Q: The target is a DUF1798 family protein from Heyndrickxia: MELRHLIDLNRQLIEYTEQLSNIYHEVKETGEEKDFFSEVKPFCDRLKEVIDEWLPLAKVWVAENRPKHLFVLQLEHTAENLQMVSVRAFYPSSSRKMVLDHFQSVKYILARLQEELERA

The starting design is a 63-residue minibinder: NRELTPEQEAEFARLIRRFAAELEEDNGGKPIDLDNMSPEQAARYIKQLLQFAYVALERVRSQ

Predicted starting complex, target first:
């Protein structure tokens, strides 16, 4: 039950990351900012709720199962980076390098964790 | 009524400093100078910082 819940949470984070990437490219293309109270804050709040539930479960699972090349510290950095990019992606002034670096690192870890969880 | 512990204060400050460093990168790596910004530029900077600070504070307090 907790494993299936963690698998579902991890899939949700993958989907949120893809949504953020799409939002970022739209915002960069149009140059138009999204409304903070009606779009940005609600998105960040929903994402925060999933991250807050995912991180403790993911940390316990990785600490107990010790999958190859996947460490607890990487999960912590992923949560932090995802929360940072969830703000930055909505603003056209954001550095493309910084935002894409965050997306790349987050996507890599979430995909690695998904692979390990589905093997178990 | 809940005050942050010293550890929570340190973590919050670290997150804010990291976020502020990214905002400086948007400004070509130059320090943000609120005294010489247009009102629109200042509002954009402050709005982003407040948005992230809200999320960061909530996260730190839940720990």
């Amino acid at each position: 039950m907790e494993l299936r819940h963690l698998i579902d949470l991890n899939r949700q984070l993958i989907e949120y990351t893809e949504q953020l990437s799409n939002i970022y490219h739209e915002v960069k293309e149009t140059g138009e900012e999204k409304d903070f109270f009606s779009e940005v804050k609600p998105f960040c709040d929903r994402l925060k709720e999933v991250i807050d539930e995912w991180l403790p479960l993911a940390k316990v699972w990785v600490a107990e199962n010790r999958p190859k090349h996947l460490f607890v510290l990487q999960l912590e950095h992923t949560a932090e980076n995802l929360q940072m990019v969830s703000v930055r992606a909505f603003y056209p002034s954001s550095s493309r390098k910084m935002v894409l670096d965050h997306f790349q690192s987050v996507k890599y870890i979430l995909a690695r964790l998904q692979e390990e969880l589905e093997r178990a | 009524n809940r005050e942050l512990t010293p550890e929570q204060e340190a973590e919050f400050a670290r997150l804010i400093r990291r976020f502020a460093a990214e905002l400086e990168e948007d400004n070509g790596g130059k320090p943000i100078d609120l005294d010489n910004m247009s009102p629109e530029q200042a509002a954009r900077y402050i709005k982003q910082l407040l948005q992230f600070a809200y999320v960061a504070l909530e996260r730190v307090r839940s720990q």

How does it sit on the target?

A: Every structure and every effect on binding here comes from computational prediction, not measurement. The binder lays two helices against a mostly helical surface. On helix 1, R14 and R18 form salt bridges with target E80, while E22 and D26 pair with target R88. Binder F19 and, from helix 2, F52 cover target M84 and V87. Helix 2 also reaches target F36, K41 and K48, and the loop residues E33 and Y91.

Q: Does E22I/Q51K give better affinity than the starting design, our running best?

A: No, predicted affinity is far poorer. Binder E22 had bonded to target R88 and H102, and Q51 had rested against target F36, V40 and V87. The variant cannot be placed reliably. Removing the acid or putting a charge among hydrophobic groups could each be responsible.

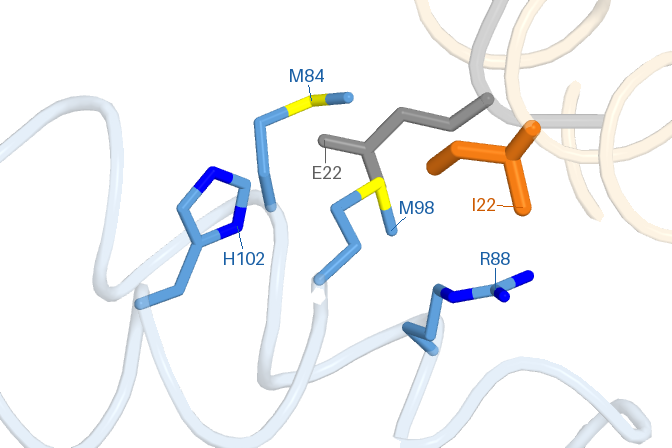
E22I beside target M84, R88, M98 and H102, with the old side chain gray, the new one orange and target residues blue. In every panel, a dashed line is a polar contact in that particular model; the discussion ignores those that don't recur across predictions.

Q: True or false: R44K/F52N binds less tightly than the running best.

A: True, it is predicted to bind much less tightly, and its pose is uncertain. Lysine keeps the charge that binder R44 offered target E33, whereas asparagine cannot replace a phenyl ring over target M84 and V87. That makes F52N the likelier cause, though this step does not separate them.

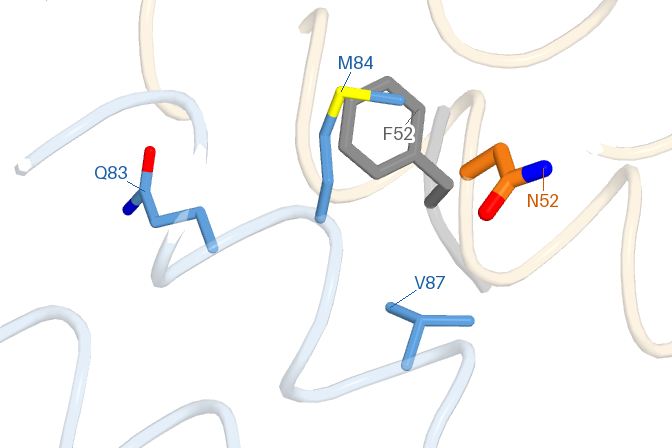
F52N, laid onto the earlier pose, with target Q83, M84 and V87.

Q: Is E22L tolerated without loss of affinity?

A: No, computed affinity is lost. There is no dependable pose to inspect, but leucine can make neither the salt bridge to target R88 nor the hydrogen bond to target H102, which plausibly explains the loss.

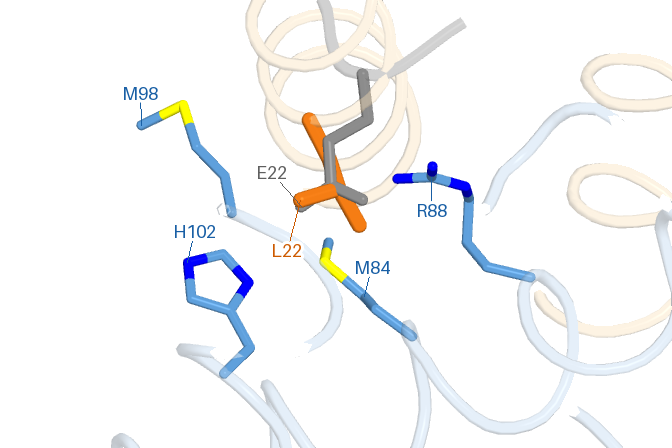
E22L with target M84, R88, M98 and H102.

Q: Verdict on V55I?

A: Predicted to be beneficial, so it enters the running best. On helix 2, valine only grazes target C44, K48 and Q83, while isoleucine settles against target F36 and C44, its extra carbon probably filling spare room. Binder Y54 also gains contact with target F36 and F37, although binder R44 loses its salt bridge.

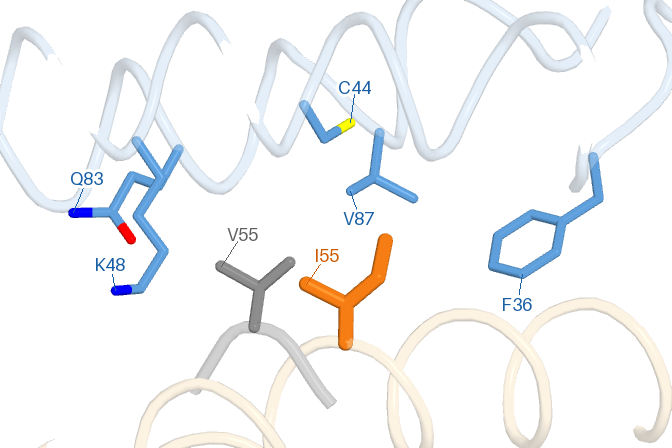
V55I with target F36, C44, K48, Q83 and V87.

Q: Does Q51I/R59Q sacrifice binding strength?

A: No, modelled strength improves, and both substitutions carry forward. Binder position 51 stays against target F36 and trades a hydrogen bond to target Y91 for nonpolar contact with it. Binder Q59 keeps arginine's contacts with target K48 and Q83, adding a hydrogen bond to the target's C44 backbone. Either change could supply the gain.

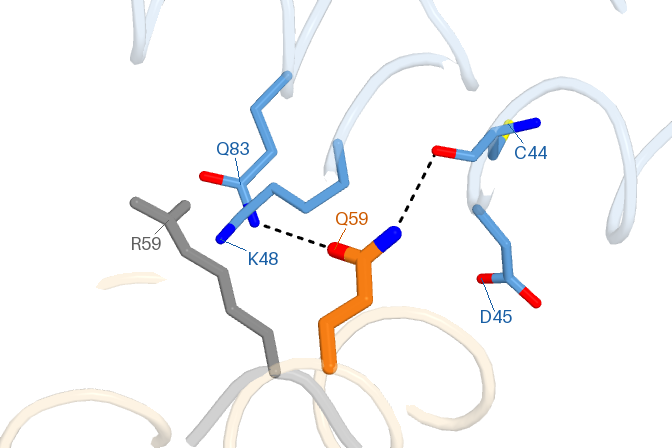
R59Q with target C44, D45, K48 and Q83.

Q: I'm worried E22L might wreck binding in this new running best. Should I be?

A: Yes, binding is predicted to worsen sharply. Leucine lies against target M84, R88 and H102, but glutamate's salt bridge and hydrogen bond are gone. Filling the space is apparently no replacement for polar bonding.

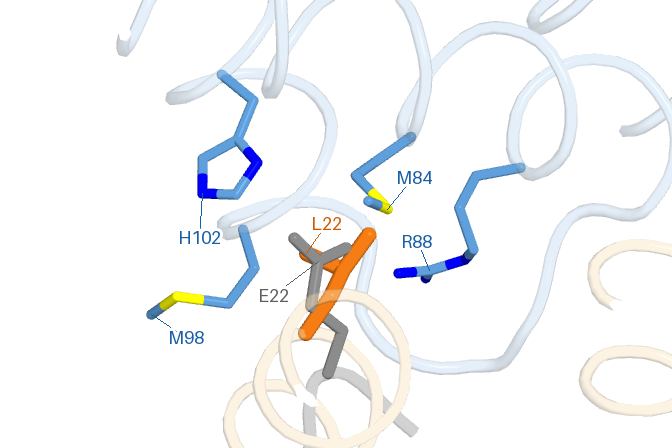
E22L among target M84, R88, M98 and H102.

Q: Does E22D/R44N give better affinity than the running best?

A: No, predicted affinity is about equal, and the pair is not kept. Binder D22, though shorter, still bonds to target R88 and H102, suggesting that the carboxylate matters more than its reach. Binder R44 has no stable partner by now, and asparagine merely brushes target S93.

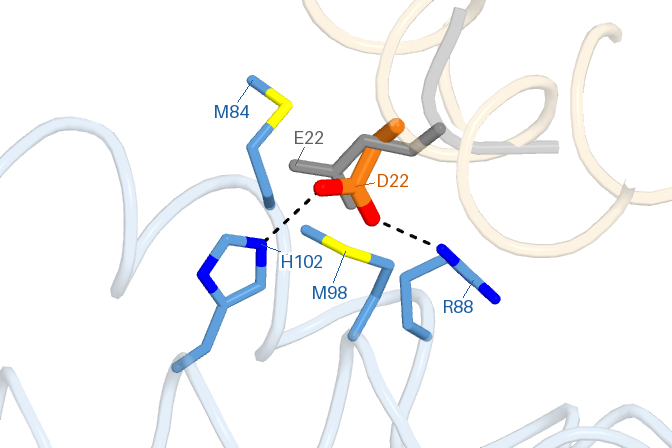
E22D with target M84, R88, M98 and H102.

Q: True or false: E25V/Q63D binds less tightly than the running best.

A: True, it is expected to bind less tightly. Binder position 25 touches target M98 either way. At the binder's tail, Q63 only skims target K48 and D52; aspartate pairs with the lysine but also brings its charge near the acid. Repulsion might outweigh the new salt bridge, or valine might suit helix 1 poorly.

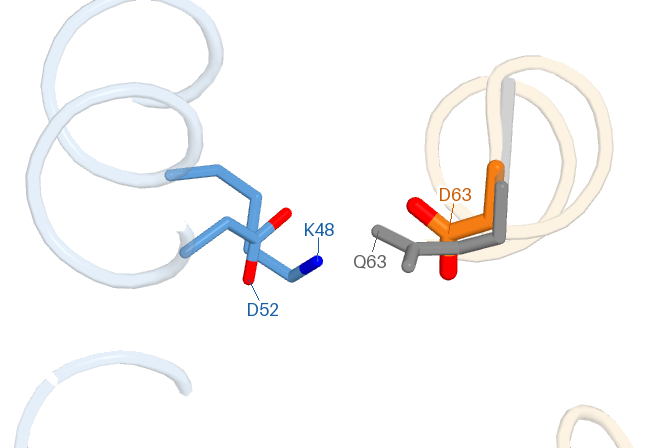
Q63D with target K48 and D52.

Q: Is E22M/K47N tolerated without loss of affinity?

A: No, a great deal of predicted affinity is lost, and no trustworthy pose emerges. The substitutions remove the charges that paired binder E22 with target R88 and binder K47 with target E33. Both helices may lose an anchor, but their shares are unknown.

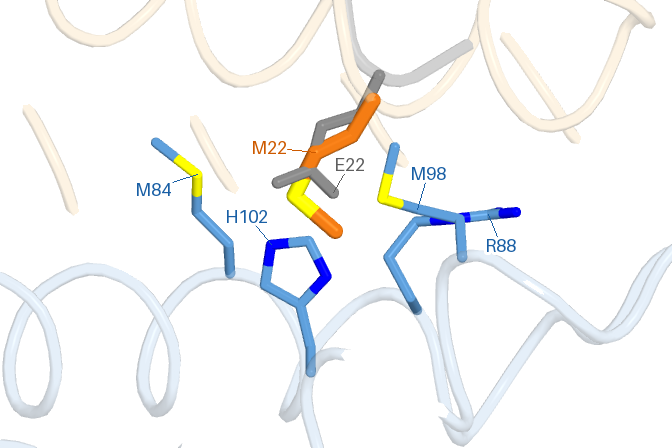
E22M with target M84, R88, M98 and H102.

Q: Verdict on F19A?

A: Detrimental, by prediction. The binder's ring on helix 1 spans target M84, V87 and R88, whereas alanine hardly reaches even M84. This probably leaves a hydrophobic patch in the middle of the interface poorly covered.

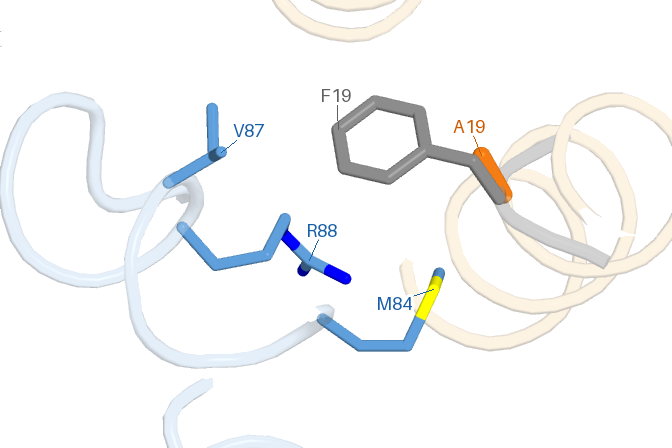
F19A with target M84, V87 and R88.

Q: Does E22L/R44A sacrifice binding strength?

A: Yes, computed strength drops. Binder position 44 makes no lasting contact before or after. Binder L22 leans on target M84 and H102 without glutamate's polar bonds, so the missing acid is again the likely reason.

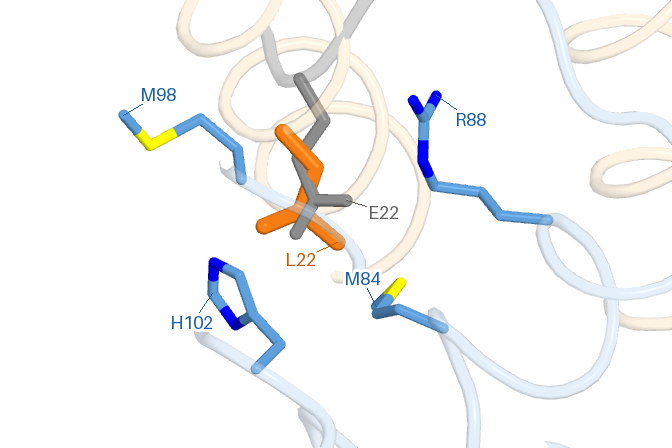
E22L near target M84, R88, M98 and H102.

Q: Should I worry that R18L might wreck binding?

A: Yes, binding is predicted to worsen greatly. Binder R18 forms a salt bridge with target E80 and hydrogen bonds to target N81 and H102, while lying against target M84. Leucine offers only nonpolar contact with E80 and M84. The site seems to need arginine's charged, hydrogen-bonding tip.

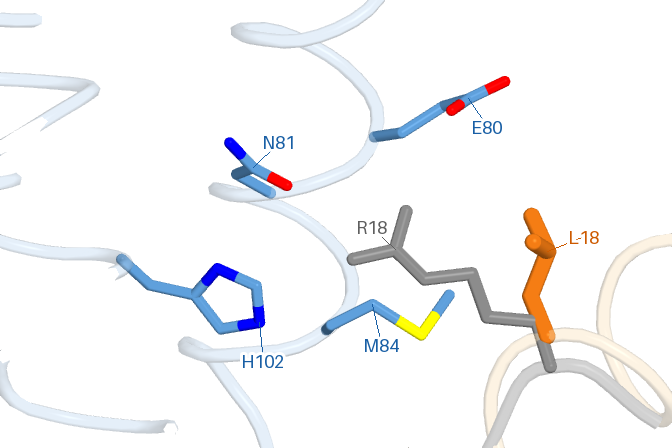
R18L with target E80, N81, M84 and H102.

Q: Does L15I/Y54R give better affinity than the running best?

A: No, modelled affinity is far poorer, and the binder shifts. Its Y54 had nestled against target F36, F37 and K41; arginine gives that up and sets a positive charge near the lysine. Binder position 15 goes from touching target Q83 to grazing target E80. Y54R looks more disruptive, but it is not isolated.

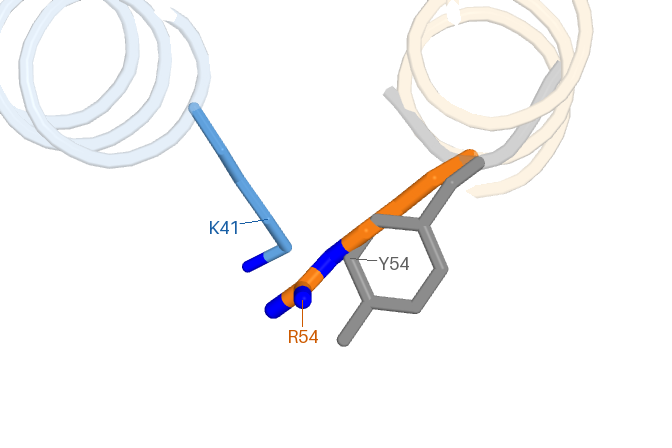
Y54R with target K41, the old binder laid onto the new pose.

Q: True or false: R44H/I51A binds less tightly than the running best.

A: False; it is predicted to bind more tightly and becomes the running best. Where arginine had no steady partner, binder H44 rests on target Y91 and hydrogen bonds to the backbone of target Y91 and P92. Binder A51 still touches target F36 and Y91, and binder Q48 gains a hydrogen bond to target R88. Histidine may secure the loop, or alanine may allow a closer fit.

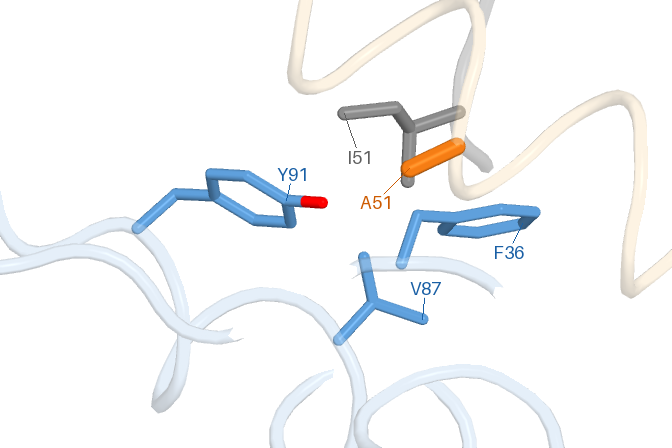
I51A with target F36, V87 and Y91.

Q: Is Y45F/A56V tolerated without loss of affinity?

A: No, predicted affinity falls. Neither original residue on helix 2 steadily contacts the target, and afterwards only the valine makes faint contact, with target Q83. Elsewhere, binder E11 nears the like charge of target E80 and binder D26 loses a hydrogen bond to target S95, so the effect may be indirect.

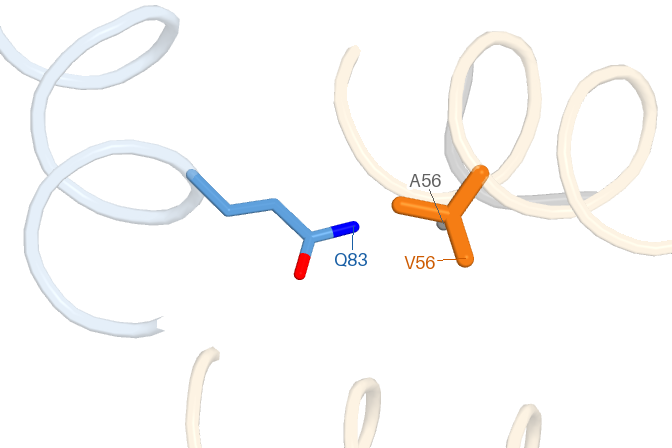
A56V with target Q83.

Q: Verdict on D26E/E58D?

A: Neutral in the prediction, so the running best stands. Binder position 26 keeps its salt bridge to target R88 while rearranging its contacts around target S95, and position 58 stays paired with target K41. Preserving both charges probably cushions the changes in length.

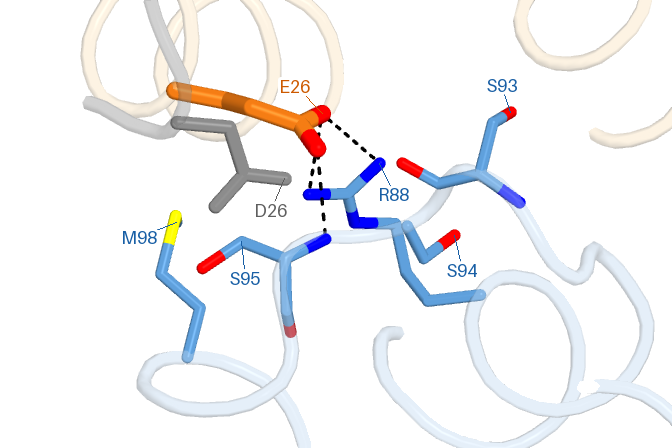
D26E with target R88, S93, S94, S95 and M98.

Q: Does R2K sacrifice binding strength?

A: Yes, modelled strength is sacrificed. Neither side chain, in the binder's opening loop, holds a contact with the target. Some distant contacts change, including binder H44 no longer resting on target Y91, but they do not clearly explain the result.

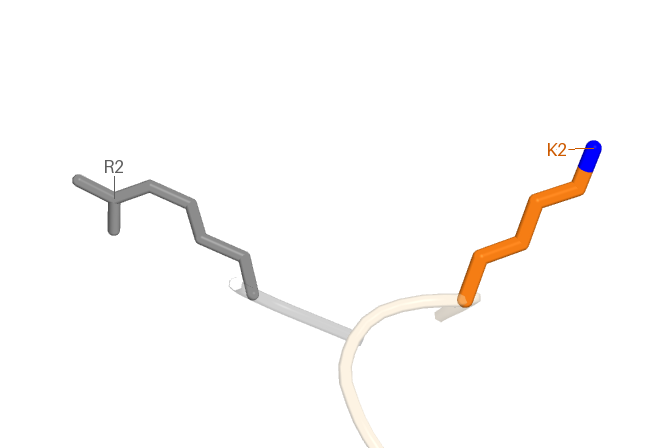
R2K, the old binder laid onto the new pose, with no target residue near enough to draw.

Q: I'm worried E58D alone might wreck binding. Should I be?

A: No, it seems to leave predicted binding alone, and it is not adopted. Either acid on helix 2 pairs with target K41 and sits near the like charge of target D45, so attraction and repulsion probably balance much as before.

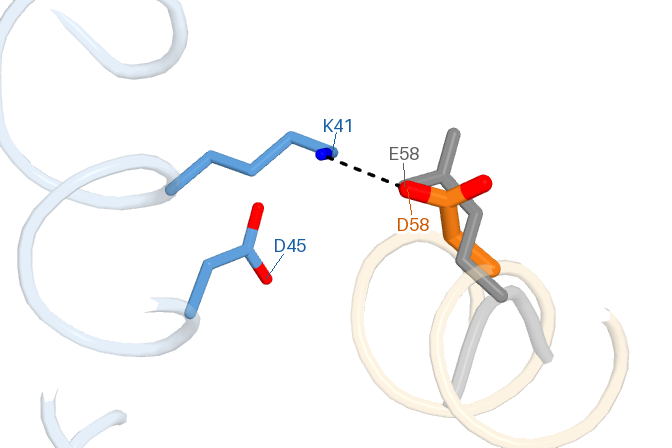
E58D with target K41 and D45.

Q: Does L15Y give better affinity than the running best?

A: No, computed affinity is far poorer. Leucine only brushes target E80, Q83 and M84, while tyrosine presses on E80 and Q83 and hydrogen bonds to the latter. However, binder L23 and H44 lose their packing with target R88 and Y91, respectively. The bulky ring may unsettle the wider fit despite its local gains.

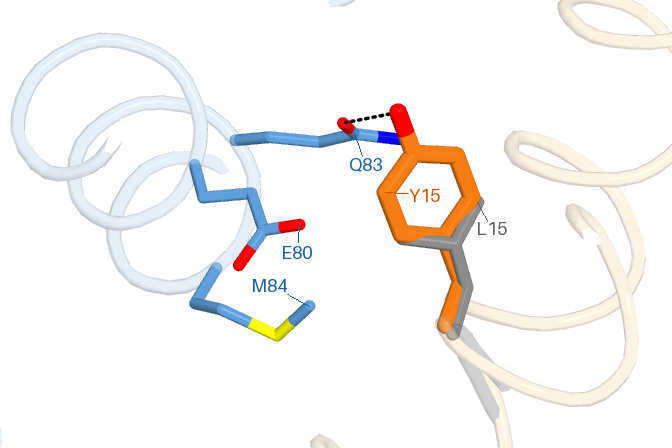
L15Y with target E80, Q83 and M84.

Q: Which design is best overall?

A: The one carrying R44H/Q51A/V55I/R59Q, predicted to bind far better than the start, with a confidently modelled interface: NRELTPEQEAEFARLIRRFAAELEEDNGGKPIDLDNMSPEQAAHYIKQLLAFAYIALEQVRSQ

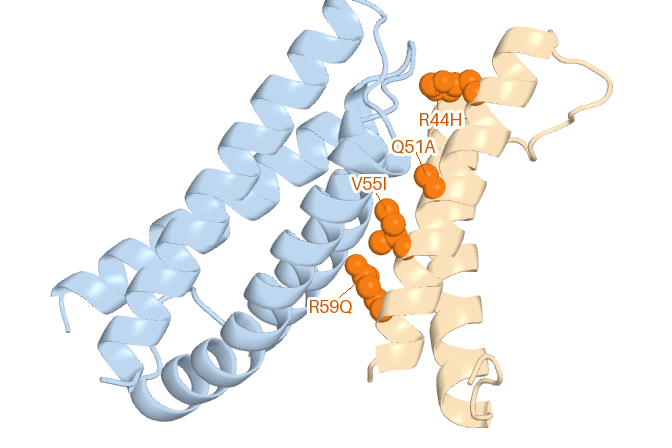
The final complex, target pale blue and binder pale orange, with side chains that differ from the start as orange spheres.

Q: What does this target want from a binder?

A: On binder helix 1, the predictions favor arginine at 18 for target E80 and N81, a large hydrophobic ring at 19 over target M84 and V87, and an acid at 22 for target R88 and H102. Either acid appears acceptable at 22, 26 and 58.

On helix 2, they favor isoleucine at 55 against target F36 and C44. With evidence only from paired substitutions, they also favor histidine at 44 and alanine at 51 beside target Y91, aromatic rings at 52 and 54, and glutamine at 59 for target Q83.

They argue against hydrophobic replacements at binder 18 or 22, alanine at 19, tyrosine at 15 and, less certainly, a positive charge facing target K41. Even conservative substitutions away from the interface can cost predicted affinity.